# Fitting a minibinder to a glyoxalase-like protein

How can a small protein cover a surface where greasy side chains lie among charged groups and exposed backbone? Burying nonpolar atoms is generally favorable, but every polar group stripped of water needs a new partner. This is the problem posed by our target, a glyoxalase-like domain-containing protein from Actinomycetes. All structures here are computed, so every effect on binding is a prediction rather than a measurement.

Target sequence: MSSPVIATVVFPARNFDAGVQAWSTVFGTGPTFSSNGVERQPGDADFAVFKTADIEIGLTSLPWVDEPLVLLDTDDIEARRQELIDAGAVGLGEVADGSLAPLGTAPVTNGNPTTGIVEVPGARLAVIELANGNRLGLRQTLPEQSGRRDPR

Starting binder, 75 residues: PSQDQKNFIEFIRLSREYIKELKEEAERNGDEKALAETAAKARAYPGALAFYTPEIIRPGIAWLKRLIAEVRARQ

The binder meets the target with three helices and the loop joining helices 2 and 3. Each step makes one or more replacements in the best binder so far, called the reference, and is judged against it.

## Step 1: Arg43Lys

Does Arg43Lys bring about stronger predicted binding than the starting design?

Result: Yes, stronger binding is predicted. In helix 2, Arg43 hydrogen-bonds to the backbone of target Thr109. Lysine instead rests against target Thr109 and Asn110 and forms a salt bridge with Glu94. It may place the positive charge more usefully, although that bridge does not appear in every model. Lys43 is carried forward.

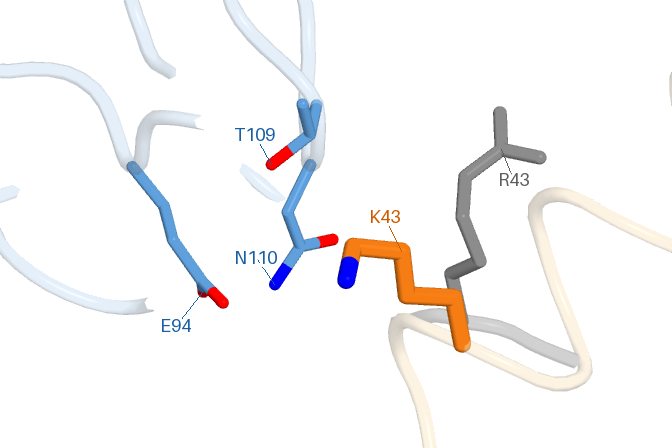
Arg43Lys, with the old side chain gray, the new one orange, and target Glu94, Thr109 and Asn110 blue. Throughout, dashed lines are the polar contacts of just the one model drawn; the description keeps to bonds found in a majority of the models.

## Step 2: Pro59Asn + Leu67Lys

How does Pro59Asn + Leu67Lys alter the way the binder recognises the target?

Result: Predicted recognition improves greatly. Both positions lie in helix 3. Pro59 only grazes target Gln145, whereas Asn59 hydrogen-bonds to the backbone of target Leu142 and lies against Pro143 and Glu144. Neither residue at binder position 67 makes a lasting contact.

Nearby, binder Glu55 loses both a salt bridge to target Lys51 and an unfavorable approach to target Glu56. Proline tends to disrupt helices, so its removal plausibly helps, but this step cannot divide the credit. Both replacements enter the reference.

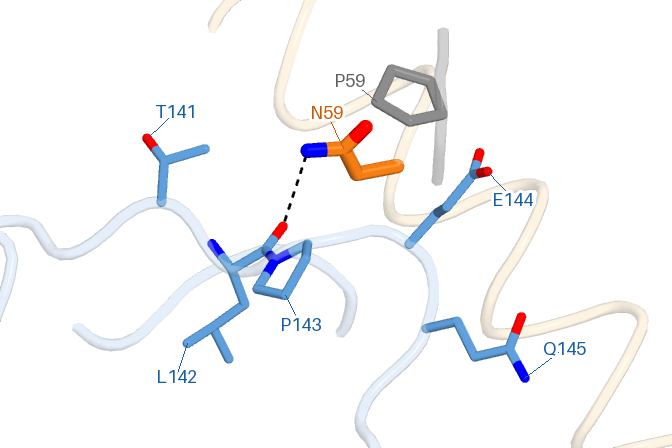
Pro59Asn beside target residues Thr141 to Gln145.

## Step 3: Lys41Thr

If we swap in Lys41Thr, does the binder hold onto the target any differently?

Result: Not really; the modelled hold is about the same. Lys41, in helix 2, brushes target Pro151 and Arg152, and threonine brushes only Arg152. The position seems too peripheral to matter much, and the reference stands.

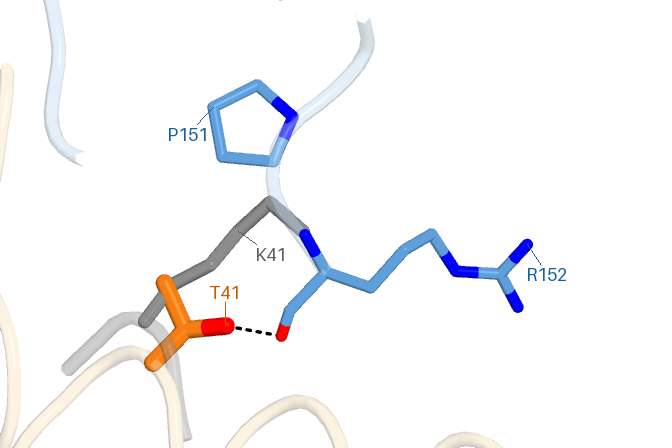
Lys41Thr near target Pro151 and Arg152.

## Step 4: Asn59Tyr

Would Asn59Tyr be predicted to mature affinity?

Result: No, computed affinity stays roughly flat. Tyrosine gives up the hydrogen bond to target Leu142 and lies along Thr141, Leu142 and Pro143. That bond therefore looks dispensable: either the ring's packing compensates, or what matters here is simply avoiding proline. Asn59 stays.

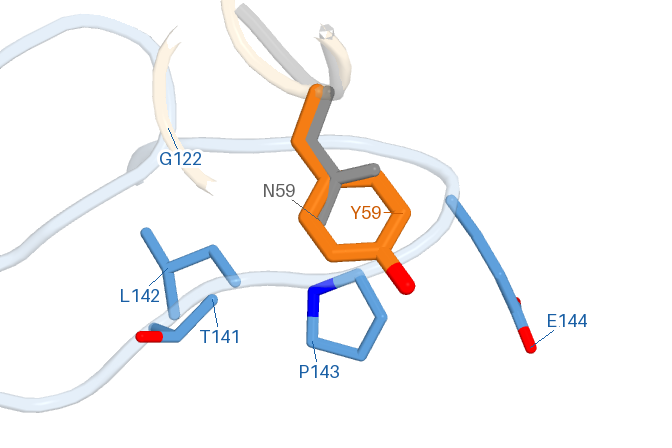
Asn59Tyr with target Gly122 and Thr141 to Glu144.

## Step 5: Ala62Thr

Is Ala62Thr better, worse or the same as the reference for predicted binding?

Result: About the same, by prediction. Alanine and threonine both touch target Glu144 from helix 3, so the added hydroxyl finds no new partner. Binder Trp63 loses a hydrogen bond to target Asp150 at no evident cost. Ala62 stays.

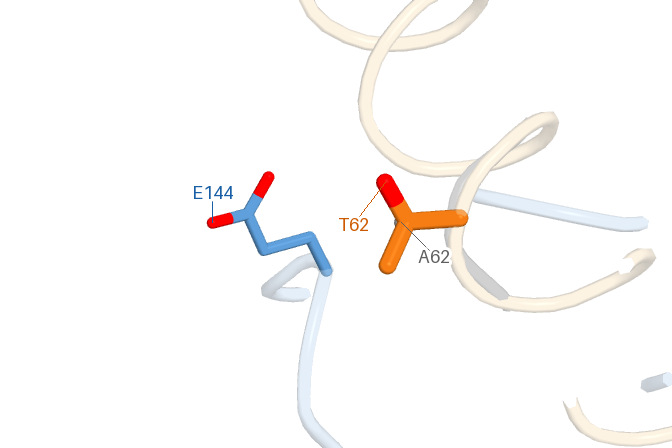
Ala62Thr beside target Glu144.

## Step 6: Ile56Glu

Does Ile56Glu bring about stronger modelled binding than the reference?

Result: No; predicted binding roughly matches it. Ile56, in helix 3, sits against target Gly122, Ala123, Arg139 and Thr141. Glutamate keeps these neighbors, adding a salt bridge to Arg139 and a hydrogen bond to Thr141, but it also approaches the negative target Asp73. Repulsion and the cost of shedding water may cancel the gains. Ile56 stays.

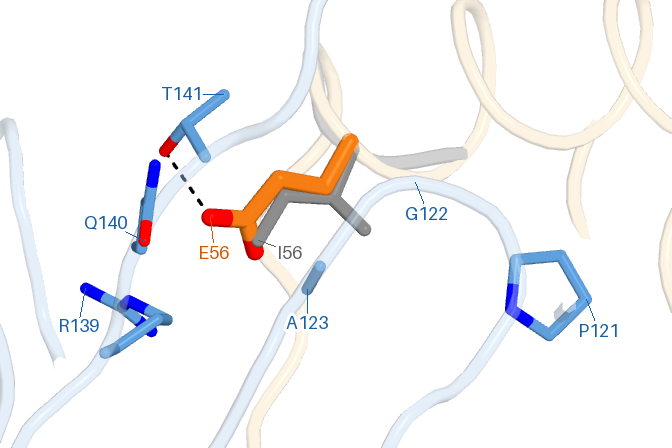
Ile56Glu among target Gly122, Ala123, Arg139 and Thr141.

## Step 7: Thr53Leu + Ile56Glu

How does Thr53Leu + Ile56Glu alter recognition of the target?

Result: Modelled recognition is essentially unchanged. In the binder's loop, Thr53 touches target Glu56, and leucine reaches target Arg139 as well. The binder's new glutamate again bonds with target Arg139 and Thr141. These extra contacts bring no clear benefit, and neither replacement is kept.

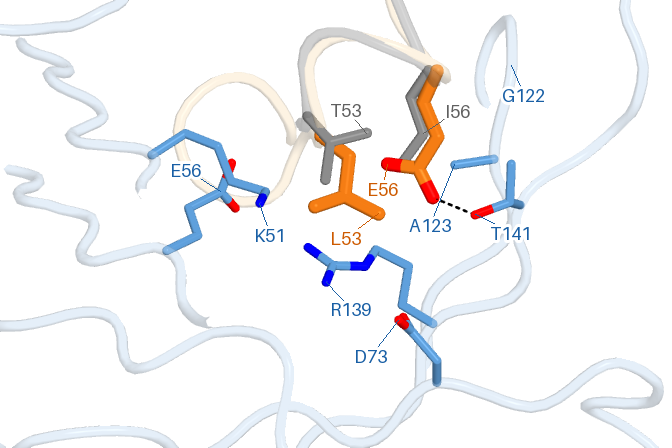
Thr53Leu + Ile56Glu with target Glu56, Asp73, Arg139 and Thr141.

## Step 8: Leu49Thr + Thr53Met

With Leu49Thr + Thr53Met swapped in, does the binder hold on any differently?

Result: Yes, its predicted hold is far weaker. Thr49 still meets target Phe47, as leucine does, while Met53 keeps target Glu56 and adds Arg139. Between them the loop loses contacts: binder Ala50 leaves target Phe47, and binder Phe51 leaves target Val10 and Leu62.

Since step 7 tolerates a larger residue at 53, suspicion falls on the shorter, more polar Thr49 facing an aromatic ring. Neither replacement is tested alone, however, and both are dropped.

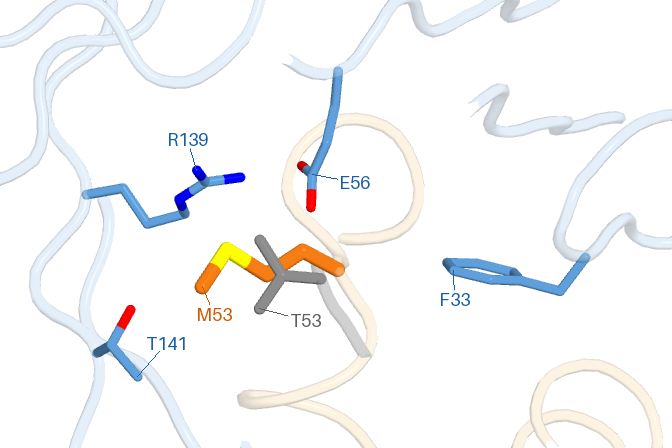
Thr53Met with target Phe33, Glu56, Arg139 and Thr141.

## Step 9: Lys43Arg + Asn59Pro

Would Lys43Arg + Asn59Pro count as affinity-maturing in the models?

Result: No, it sharply erodes predicted affinity. Arg43 returns to the backbone of target Thr109. Pro59 keeps target Glu144 but loses Pro143 and the bond to Leu142. This variant is the starting binder plus Leu67Lys, so Lys67 alone seems unable to explain the earlier gains. The reference keeps Lys43 and Asn59.

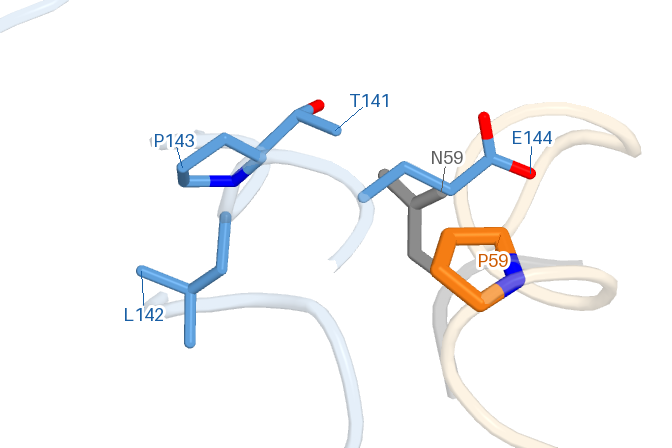
Asn59Pro beside target residues Thr141 to Glu144.

## Step 10: Asp4Leu + Gly60Val

Is Asp4Leu + Gly60Val predicted to bind better than, worse than or the same as the reference?

Result: Worse, in the prediction. In helix 1, Leu4 keeps aspartate's contact with target Thr32 and adds Phe33. In helix 3, Gly60 scarcely reaches target Pro121 and Gly122, whereas valine presses on Pro121. Binder Glu55 and Ile56 lose target Thr141 and Ala123, respectively. Valine may be wedging the helix away, though the pair alone cannot establish that. Neither is kept.

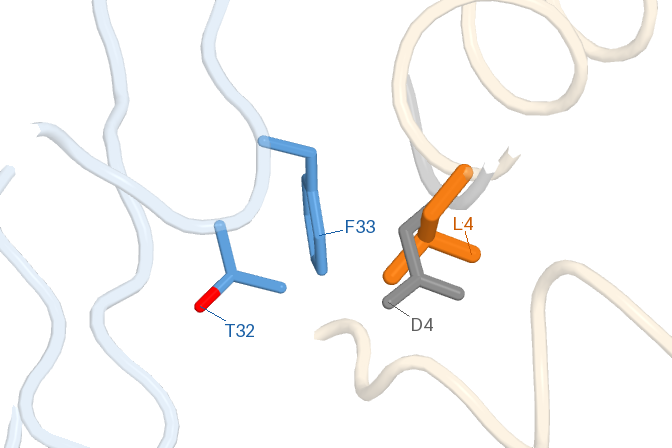
Asp4Leu beside target Thr32 and Phe33.

## Step 11: Lys43Gln + Ile56Gln

Does Lys43Gln + Ile56Gln bring about stronger computed binding?

Result: No, predicted binding weakens. Gln43 still touches target Thr109 and bonds to its backbone, but has no charge to offer Glu94. Gln56 touches target Arg139 and hydrogen-bonds to Thr141, yet lacks both isoleucine's fit against Gly122 and Ala123 and glutamate's salt bridge. Either replacement could be responsible, and the reference stands.

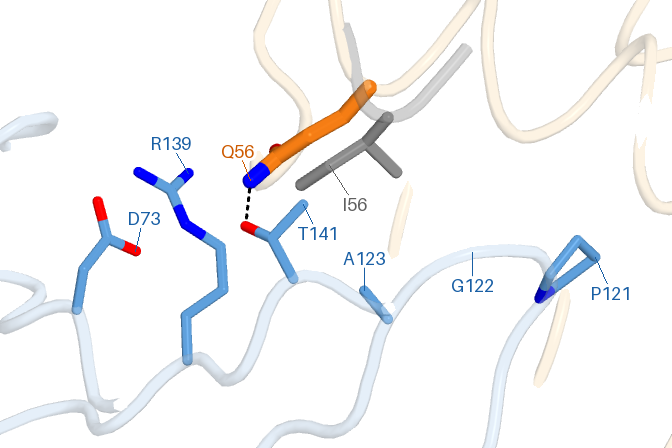
Ile56Gln among target Gly122, Ala123, Arg139 and Thr141.

## Step 12: Asp4Leu

How does Asp4Leu alone alter recognition?

Result: Predicted recognition is about the same. Leucine rests on target Thr32, much as aspartate does. This points to Gly60Val as the likely liability in step 10, consistent with limited room beside target Pro121. Asp4 stays.

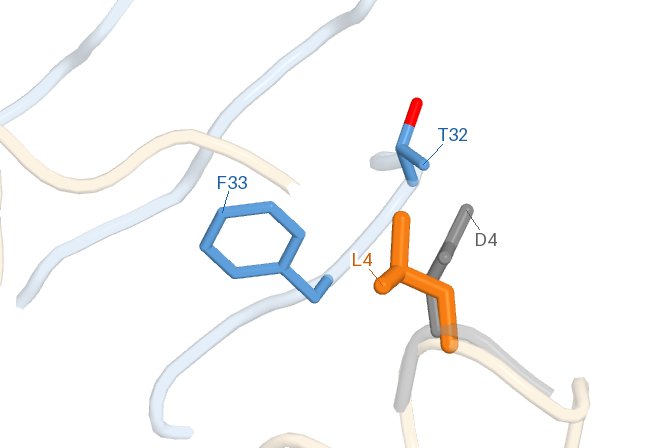
Asp4Leu with target Thr32 and Phe33.

## Step 13: Phe8Leu + Ala50Pro

If we swap in Phe8Leu + Ala50Pro, does the binder's hold change?

Result: Yes, it is predicted to hold on better. In helix 1, Leu8 keeps phenylalanine's contacts with target Phe33 and Phe47 and trades Val38 for Ser34. Pro50, like alanine, meets target Phe47 and Thr60, while neighboring binder Phe51 gains target Val65.

Proline restricts the backbone and may steady the loop in a suitable shape, and leucine may fit the aromatic patch more comfortably. Their contributions cannot be separated, and both enter the reference.

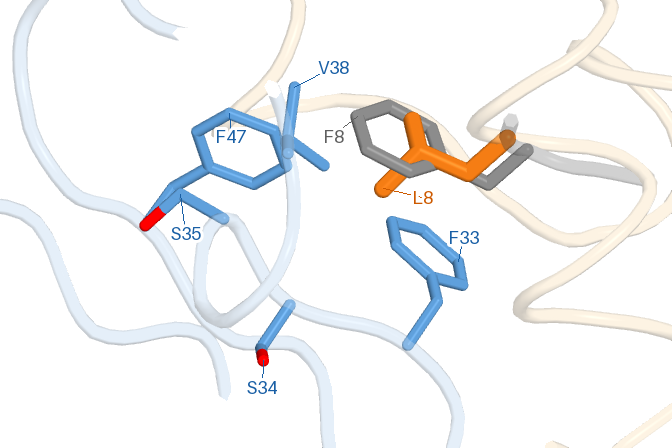
Phe8Leu with target Phe33, Ser34, Val38 and Phe47.

## Step 14: Glu70Ala

Would Glu70Ala be expected to mature affinity?

Result: No, predicted affinity stays about level. Neither side chain, late in helix 3, makes a persistent contact with the target, which probably explains the indifference. Glu70 stays.

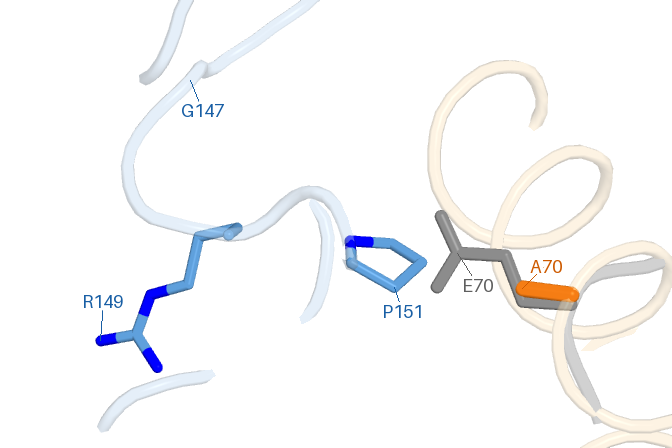
Glu70Ala with target Gly147, Arg149 and Pro151.

## Step 15: Lys43Glu + Phe51Glu

Is Lys43Glu + Phe51Glu better, worse or the same for modelled binding?

Result: Predicted binding is far worse. The variant cannot be placed reliably on the target, so only the old contacts can guide us. Binder Phe51 nestles among target Val10, Leu62, Trp64, Val65, Leu71 and Leu125, with its backbone bonded to Arg139. Binder Lys43 pairs with target Glu94.

In that arrangement, one glutamate would bury a charge in a greasy pocket and the other would face a like charge. Both are plausible causes, and neither is kept.

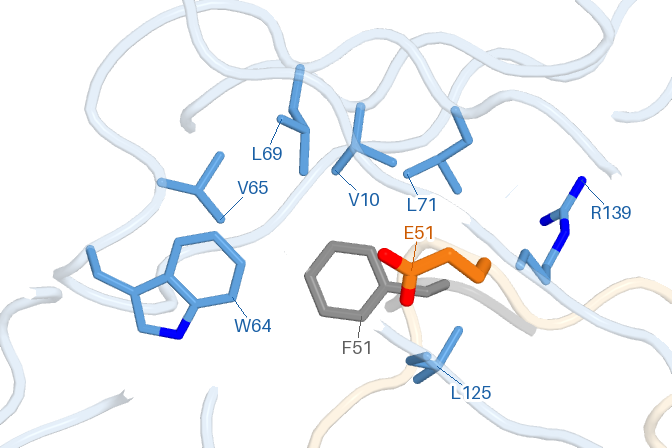
Phe51Glu, laid onto the reference's pose, among target Val10, Trp64, Val65, Leu69, Leu71, Leu125 and Arg139.

## Step 16: Asp4Val + Glu55Thr

Does Asp4Val + Glu55Thr bring about stronger predicted binding?

Result: No; computed binding roughly matches the reference. Val4 keeps target Thr32 and adds Phe33, while Thr55, in helix 3, only skims target Thr141, on which glutamate rests. Both positions may be permissive, or small effects may cancel. The reference stands.

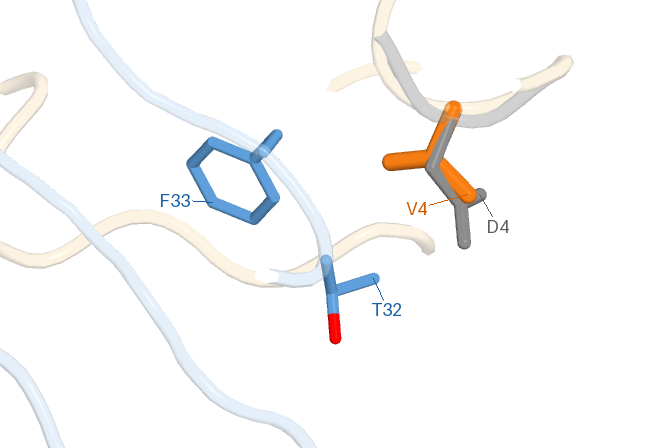
Asp4Val beside target Thr32 and Phe33.

## The resulting design

The best design is that of step 13, carrying Phe8Leu + Arg43Lys + Ala50Pro + Pro59Asn + Leu67Lys. It is predicted to bind far better than the start, and its interface is modelled with confidence.

Final sequence: PSQDQKNLIEFIRLSREYIKELKEEAERNGDEKALAETAAKAKAYPGALPFYTPEIIRNGIAWLKRKIAEVRARQ

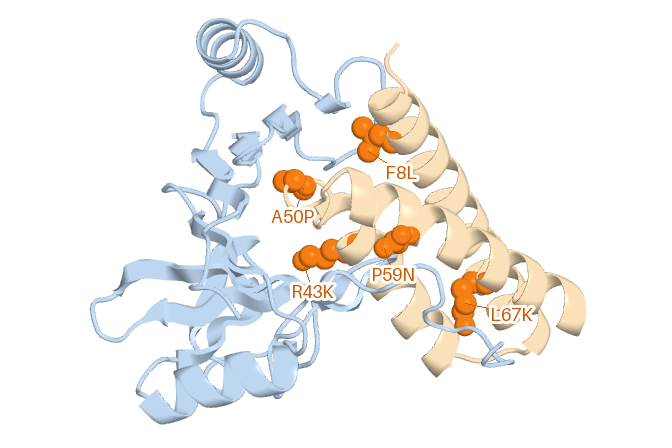
The final complex, with the target pale blue, the binder pale orange and side chains that differ from the start as orange spheres.

## What does this target want from a binder?

The predictions favor a largely nonpolar binder loop. Phe51 fills the pocket around target Trp64, Leu49 and Pro50 cover target Phe47, and Tyr52 lies on target Val120. From helix 1, hydrophobic Leu8 meets target Phe33 and Phe47.

Around this core, they favor lysine at binder position 43, near target Glu94, and asparagine or tyrosine at 59, along the target's Leu142 loop. Binder position 56 accepts isoleucine or glutamate, both of which reach target Gly122 and Ala123, and position 60 appears best kept small. Binder Gln5 and Arg16 supply further polar contacts, though their importance is untested. Replacements at binder positions 4, 41, 62 and 70 make little predicted difference on their own.

The predictions disfavor glutamates at binder positions 43 and 51, glutamines at 43 and 56, threonine at 49 with methionine at 53, proline at 59 and valine at 60. Each warning comes from paired replacements, so blame on any single residue remains an inference.